# Changing an antibody Fv at its interface with a phosphopantetheine-binding protein

Target, a phosphopantetheine-binding protein or one domain of it: MDETMQVIHRYIMSRDDDLKEEVGLDDDLFASGILDSMGLLGLVSHLEDVYQTNIDLSEIDIDKISTIRKISLELVPTTSAE

Starting antibody Fv: VH: QVQLQESGPGLVAPSQSLSITCTVSGFSLTDYAVNWVRQPPGKGLEWLGMIISNGKTGYNSALKSRLSISKDNSKSQVFLKMNSLHTDDTARYYCARETRRGLDYWGQGTTLTVSS VL: DIVLTQSPASLSASVGETVTITCRASGNIYNSLAWYQQKQGKSPQLLVYYASNLEDGVPSRFSGSGSGTQYSLKINSLQPDDFGSYYCQHYALLPLTFGGGTKLEIK

Computed backbone of the complex, before any changes:
Amino acid sequence: MDETMQVIHRYIMSRDDDLKEEVGLDDDLFASGILDSMGLLGLVSHLEDVYQTNIDLSEIDIDKISTIRKISLELVPTTSAE
Amino acid sequence: QVQLQESGPGLVAPSQSLSITCTVSGFSLTDYAVNWVRQPPGKGLEWLGMIISNGKTGYNSALKSRLSISKDNSKSQVFLKMNSLHTDDTARYYCARETRRGLDYWGQGTTLTVSS
Amino acid sequence: DIVLTQSPASLSASVGETVTITCRASGNIYNSLAWYQQKQGKSPQLLVYYASNLEDGVPSRFSGSGSGTQYSLKINSLQPDDFGSYYCQHYALLPLTFGGGTKLEIK
């Protein structure tokens, strides 16, 4: 689990006191009810603060952000070797 | 007890700007999101946007170039601003509290008429 | 944007009948769907959240069901106080959207 996935994972686990078990990196966050529009907006706000960036949700397909791994890849800028 | 109350100008000319205030009581804006919804006369409900507890906003895609939502937590007030008004913006405007259960408390709404 | 299509747009029914209103989403909304009742001249009131949970104080003759893209609101044993307009709304993703509404009239 890379640092970006750890940031997302910690946010999700800290946000919902009702979570009884650790959320896996590939668990569907919307099908389980862990995320909805309000939760996603809060997570995005958190990621914008941590990474000092702006994240635009206006054209995002829910299937591309349905897991911690997908959110890390789709929404968080990476420092590539380029 | 949870309450929300909208107040606005009532009548505005086309091309002007709208400013509506939602005053809340019985809960803190640092704990809950607030949504704006409008309803043109005889028509359905249209979501306008939301502001969540930390101040982040989301907007209706078709209207976002004209909308701005902000708040003052210390005054328990949420503000809706809409620019470049058209007669089609004539509607009743509601603010509502959002929880994980949806919009559980609504204000009574305030009517905006856009007319020359 | 997710489009919610409600059916029917209007309907008439007699007291004591059972009615069903449907809401179809243009994409999966993962049960993040609410139903609202709006009586003439009043603000909307939350009836059902997360597709099937009744809000406190809502009579048990109301029930919500569905999953994926297909959702329904059922009213058993219709009472005179139940007429008005009904709206579905999703909150899965931004932007939030409402269905077009269903006007329920007493026959």
């Amino acid at each position: 689990m890379d640092e970006t996935m750890q940031v997302i994972h910690r946010y999700i686990m800290s946000r919902d006191d009702d979570l009884k078990e650790e959320v896996g990196l590939d668990d569907d966050l919307f099908a389980s009810g862990i995320l909805d529009s309000m939760g996603l907006l809060g997570l995005v706000s958190h990621l914008e603060d941590v990474y000092q960036t702006n994240i635009d949700l206006s054209e995002i397909d829910i299937d591309k952000i349905s897991t911690i791994r997908k959110i890390s890849l789709e929404l968080v800028p990476t420092t590539s070797a380029e | 007890q949870v309450q929300l109350q909208e107040s606005g100008p009532g009548l505005v000319a086309p091309s002007q700007s709208l400013s509506i205030t939602c005053t809340v009581s019985g809960f803190s804006l640092t704990d809950y999101a607030v949504n704006w919804v409008r309803q043109p006369p005889g028509k359905g409900l249209e979501w306008l946007g939301m502001i969540i507890s930390n101040g982040k906003t989301g907007y209706n895609s078709a209207l976002k170039s004209r909308l701005s939502i902000s708040k003052d937590n210390s005054k328990s007030q949420v503000f809706l601003k809409m620019n470049s008004l058209h007669t089609d913006d004539t509607a009743r405007y509601y603010c509502a509290r959002e929880t994980r259960r949806g919009l559980d408390y609504w204000g009574q709404g305030t009517t905006l008429t856009v007319s020359s | 944007d997710i489009v919610l299509t409600q059916s029917p747009a209007s309907l008439s029914a007699s007291v004591g009948e059972t009615v069903t209103i449907t809401c179809r989403a243009s994409g999966n909304i993962y049960n993040s769907l609410a139903w609202y009742q709006q009586k003439q001249g009043k603000s909307p009131q939350l009836l059902v959240y997360y597709a099937s949970n009744l809000e406190d104080g809502v009579p048990s003759r109301f029930s919500g069901s569905g999953s994926g893209t297909q959702y329904s609101l059922k009213i058993n044993s219709l009472q005179p106080d139940d007429f008005g307009s009904y709206y579905c709304q999703h909150y899965a993703l931004l932007p939030l959207t409402f269905g077009g509404g269903t006007k329920l009239e007493i026959k």

Numbering runs sequentially along each chain. Binder residues are marked HC (heavy chain) or LC (light chain), and unmarked residues belong to the target. All structures and shifts in binding described here came from computation, not from experiment.

The site combined hydrophobic helical residues, including F30, M38, L41 and I62, with the G33–D36 loop and polar groups such as S37, S45, E48 and D63. In the starting model, CDR-H2 lay against L41, S45 and E48, while CDR-H3 reached M38 and D16. CDR-L1 covered F30 and A31, and CDR-L3 ran past S37. Each candidate was made from the best design so far, the incumbent, and compared with it.

## HC I52→Y + LC L93→W

Computed binding fell steeply with HC I52→Y + LC L93→W. The original aliphatic side chains had packed against L41 and I62, respectively. Large aromatic rings may have crowded these spots, but the candidate had no reliable pose in which to check.

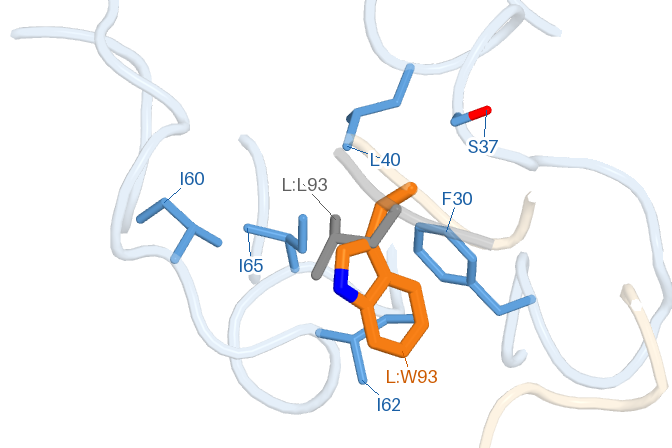
LC L93→W overlaid on the earlier pose near target F30, L40 and I62, with the old side chain gray, the new one orange and target residues blue. Only one of the repeated predictions is pictured each time, with dashes for its possible hydrogen bonds; some don't hold up in repeat predictions, and the text doesn't count them.

## LC Y30→I + LC A92→K

The calculation strongly disfavored LC Y30→I + LC A92→K. LC Y30 had covered F30, A31 and I62 and hydrogen-bonded to D63, a bond that an isoleucine side chain cannot make. Lysine added length and charge where the LC A92 backbone met that of S37. The complex was too uncertain to separate these possible costs.

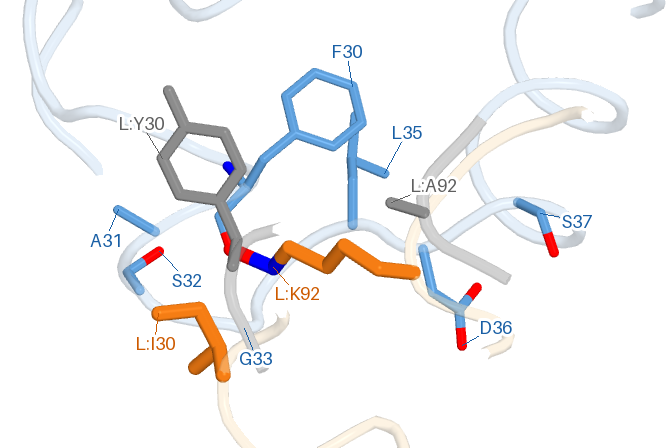
LC A92→K and LC Y30→I with target F30, A31, D36 and S37.

## HC K56→F + LC L93→I

HC K56→F + LC L93→I was far inferior by the score and gave no dependable pose. HC K56 had laid its hydrocarbon stem along L41 and S45 and formed a salt bridge with E48. Phenylalanine could not supply that charge, making it a likelier liability than the modest reshaping of LC L93 beside I62.

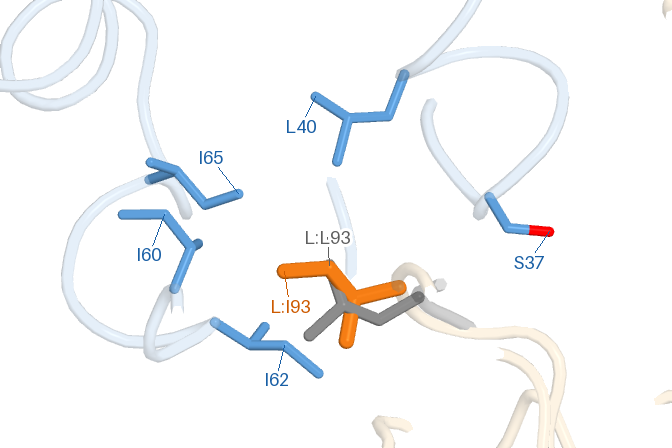
LC L93→I with target L40, I60 and I62.

## HC K56→F + LC L93→P

With HC K56→F + LC L93→P, computed binding went sharply down. The charge facing E48 was again removed, and proline replaced the leucine that had contacted I62. Proline restricts the backbone and might have distorted CDR-L3 next to its bonds with S37, though no trustworthy pose emerged to show this.

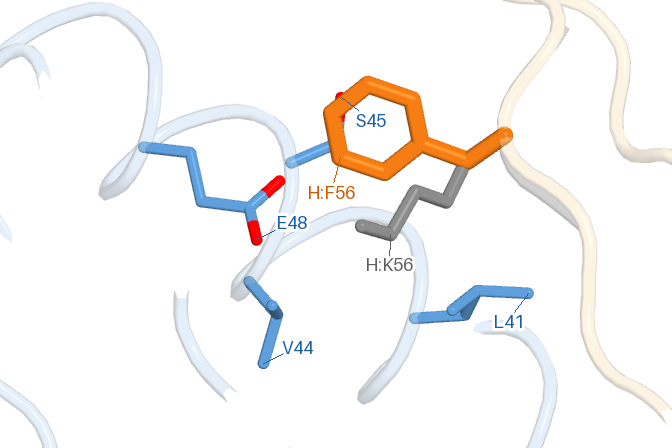
HC K56→F superimposed on the earlier pose beside target L41, S45 and E48.

## HC I52→L + LC A92→Y

The pair HC I52→L + LC A92→Y proved greatly inferior by the score, and its placement was unresolved. Leucine retained the hydrophobic character that had suited L41, albeit with different branching. Tyrosine was the more drastic change, and its bulk may have hindered the close approach of LC A92's backbone to S37.

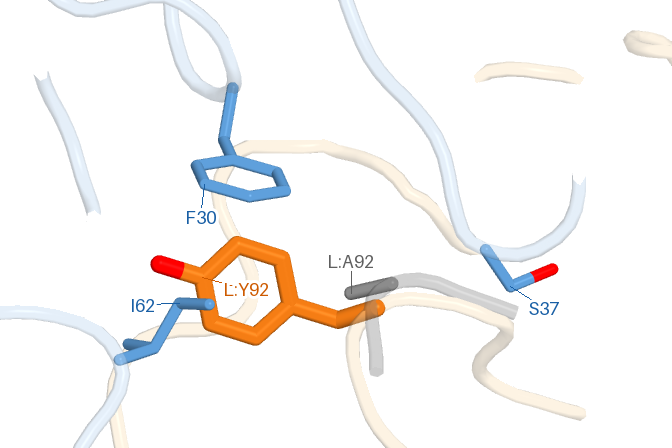
LC A92→Y with target F30, S37 and I62.

## LC Y91→W + LC L93→D

LC Y91→W + LC L93→D was heavily disfavored by the calculation. LC Y91 had rested on D36 and hydrogen-bonded to S37, an arrangement that a wider ring could disturb. Aspartate put a charge where leucine had met the nonpolar I62. Without a credible pose, both explanations remained conjectural.

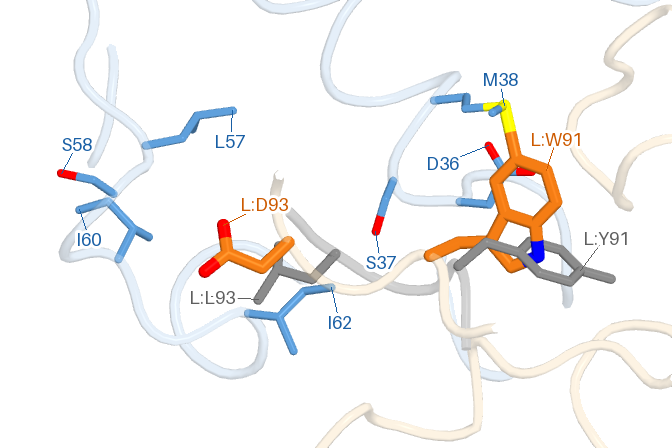
LC Y91→W and LC L93→D with target D36, S37, M38 and I62.

## HC K56→F + LC Y91→N

A large drop in computed binding followed HC K56→F + LC Y91→N. Besides forfeiting the salt bridge to E48, this candidate lost the ring that had lain against D36. Asparagine could in principle keep the backbone bonding to S37, but the model did not settle on a clear arrangement.

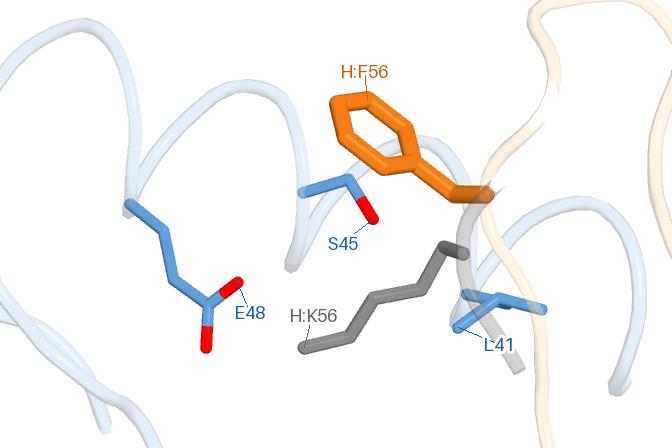
HC K56→F with target L41, S45 and E48.

## HC K56→F + LC Y30→N

By the score, HC K56→F + LC Y30→N was much inferior, again without a reliable pose. Asparagine can form hydrogen bonds, but was probably too short to reach D63 while covering F30, A31 and I62. Every candidate carrying HC K56→F had fared badly, which cast suspicion on that change, although it was never tested alone.

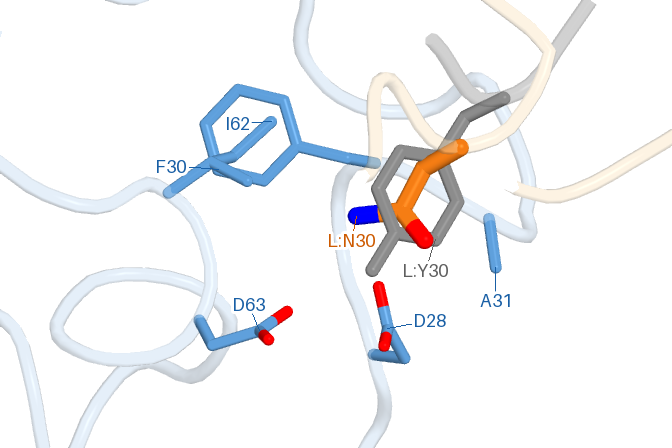
LC Y30→N with target F30, A31, I62 and D63.

## HC R100→K + LC L93→I

Computed binding went up with HC R100→K + LC L93→I, and this candidate became the incumbent. Isoleucine preserved the packing against I62. Lysine lost the arginine's salt bridge to D16 and stayed near the like-charged R15, so the contacts did not explain the gain. The result did show that LC I93 could be accommodated, further implicating HC K56→F in their earlier pairing.

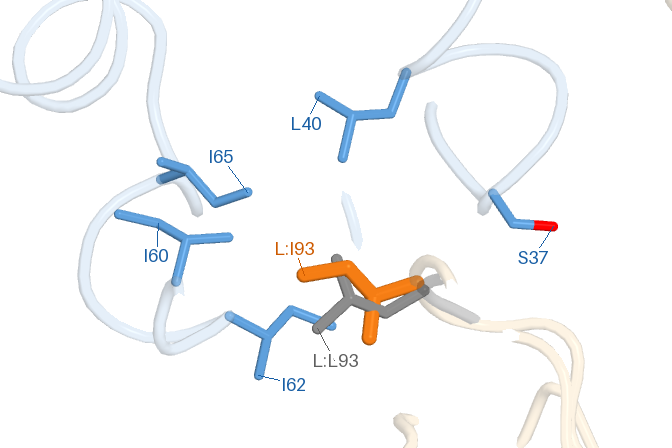
LC L93→I with target S37, L40, I62 and I65.

## LC Y91→N + LC A92→Y

The calculation disfavored LC Y91→N + LC A92→Y by a wide margin and could not place the Fv with confidence. Both original residues had made backbone hydrogen bonds with S37. Such bonds depend on loop shape, which may have been upset by shrinking one side chain and enlarging its neighbor.

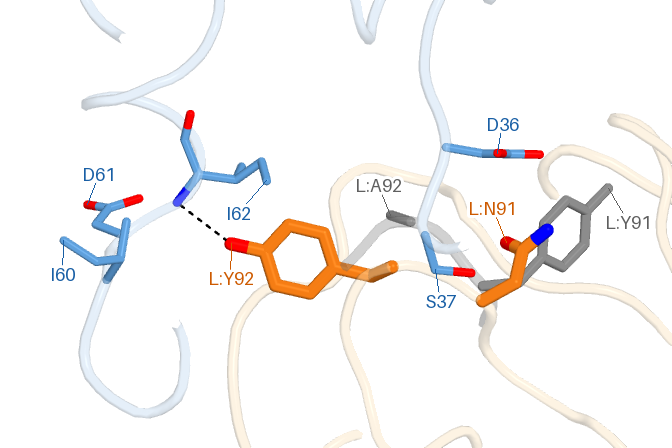
LC A92→Y and LC Y91→N with target D36, S37 and I62.

## LC Y30→H + LC L96→F

LC Y30→H + LC L96→F sent computed binding far down and left the pose uncertain. Histidine offered a polar ring, but less reach than the tyrosine that had spanned F30, A31, I62 and D63. LC L96 had only grazed S37, and phenylalanine may have been too bulky there.

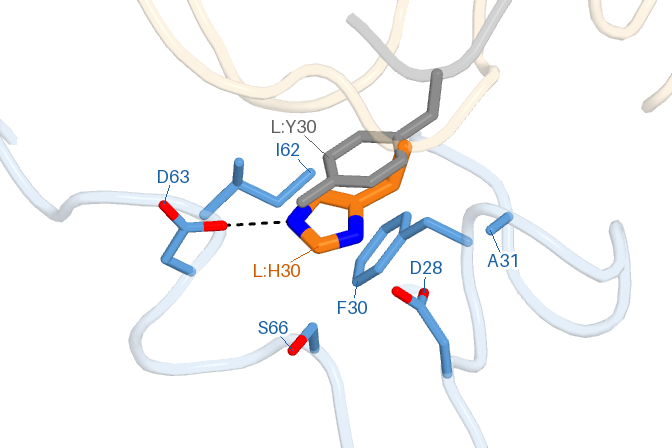
LC Y30→H with target F30, A31, I62 and D63.

## HC I52→H + HC E98→L

HC I52→H + HC E98→L was inferior by the score, so the incumbent stayed. Histidine kept the contact with L41, added packing on M38 and hydrogen-bonded to the M38 backbone. Leucine lay against M38 as glutamate had. The extra contacts thus brought no predicted benefit overall; burying a polar ring or losing the carboxylate may have outweighed them.

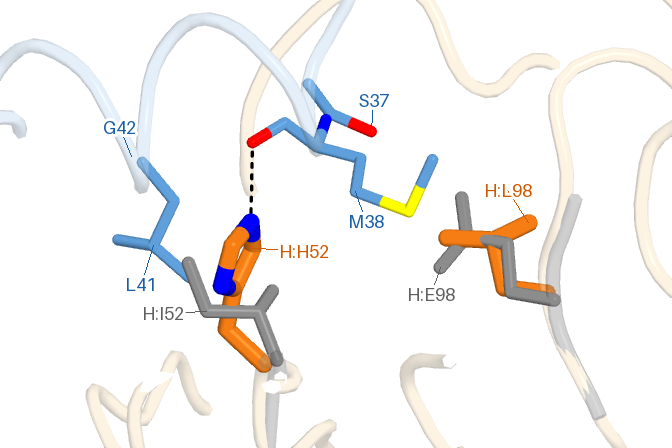
HC I52→H and HC E98→L with target S37, M38, L41 and G42.

## LC I29→V + LC S32→L

The calculation favored LC I29→V + LC S32→L, and both changes were carried forward. LC position 29 had no persistent target contact before or after. At LC position 32, serine had merely brushed D36, whereas leucine packed against both D36 and F30, plausibly filling a gap beside the aromatic ring.

Hydrogen bonds also appeared from HC K100 to the backbones of G33 and I34, and from LC Y50 to that of A31. The gain may therefore have reflected a wider adjustment of the interface.

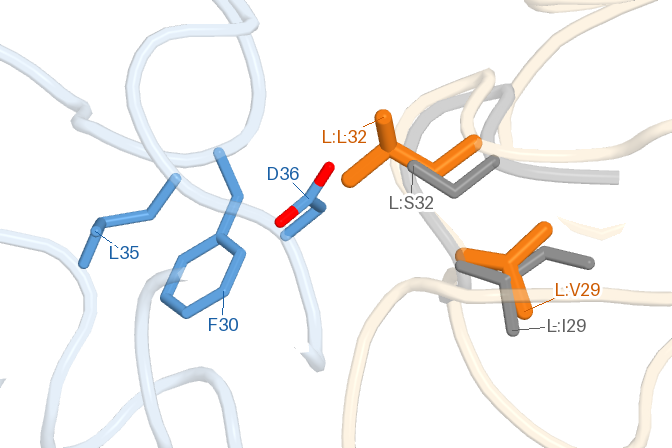
LC S32→L and LC I29→V with target F30, L35 and D36.

## HC L103→F + LC L32→V

With HC L103→F + LC L32→V, computed binding rose, giving a new incumbent. The smaller valine still contacted F30 and D36, while neither residue at HC position 103 engaged the target consistently. Elsewhere, HC I52 gained packing on M38, and HC E98 hydrogen-bonded to S37 despite coming close to the like-charged D36. An indirect shift in the loops was plausible, but could not be assigned to either change.

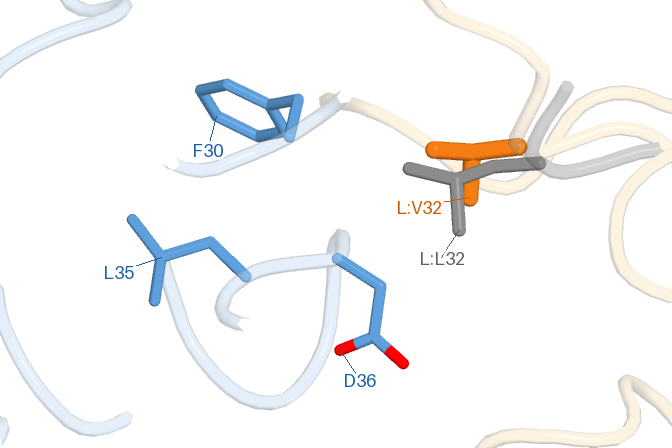
LC L32→V with target F30, L35 and D36.

## HC K56→R + LC Y50→F

HC K56→R + LC Y50→F was superior by the score and replaced the incumbent. Arginine kept both the packing along L41 and S45 and the salt bridge to E48, consistent with a preference for a long, positive side chain. LC Y50 had by then been packing on G33 and hydrogen-bonding to its backbone. Phenylalanine gave up that bond but covered A31 as well as G33, suggesting that a nonpolar ring sufficed against these small residues.

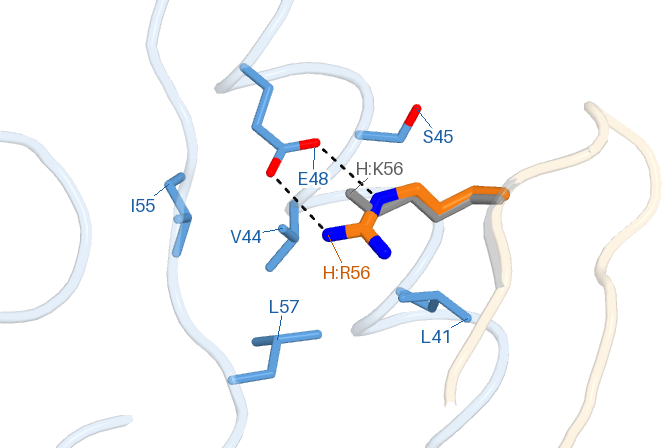
HC K56→R with target L41, V44, S45 and E48.

## The resulting design

That candidate was the best overall, with a confidently modelled interface and computed binding far above the starting design's. Relative to the start, it carried HC K56→R + HC R100→K + HC L103→F + LC I29→V + LC S32→V + LC Y50→F + LC L93→I.

Final sequence: VH: QVQLQESGPGLVAPSQSLSITCTVSGFSLTDYAVNWVRQPPGKGLEWLGMIISNGRTGYNSALKSRLSISKDNSKSQVFLKMNSLHTDDTARYYCARETKRGFDYWGQGTTLTVSS VL: DIVLTQSPASLSASVGETVTITCRASGNVYNVLAWYQQKQGKSPQLLVYFASNLEDGVPSRFSGSGSGTQYSLKINSLQPDDFGSYYCQHYAILPLTFGGGTKLEIK

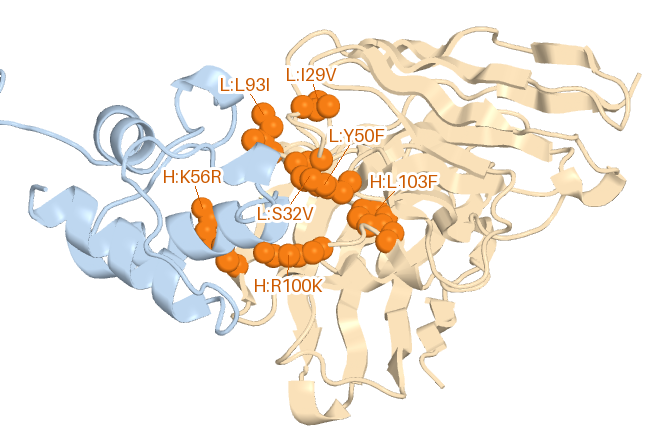
The whole final complex, with the target pale blue, the binder pale orange and side chains that differ from the start as orange spheres.

## What the target wants from a binder

The predictions favored moderately sized hydrophobic side chains on the target's nonpolar patches. In the final model, HC M50 and HC I52 covered M38 and L41, with HC A33 and LC L94 assisting. LC V32 met F30, and LC I93 contacted F30, L40 and I62. Rings suited particular places: LC F50 over A31 and G33, LC Y91 against D36, and LC Y30 across F30, A31 and I62 with a hydrogen bond to D63.

The favored designs also kept a long, positive side chain at HC position 56 opposite E48, HC N54 beside S45, and the backbones of LC Y91 and LC A92 bonded to S37. In the final model, HC E98 also hydrogen-bonded to S37, and HC K100 to the G33 backbone.

The calculation disfavored candidates that replaced LC Y30 or LC Y91, enlarged LC A92 or LC L96, altered HC I52 or removed the charge at HC position 56. The same held for tryptophan, proline or aspartate at LC position 93. Because changes were always paired, these cautions rest on combinations. Overall, the predictions favored preserving the polar anchors and refining the hydrophobic fit around them.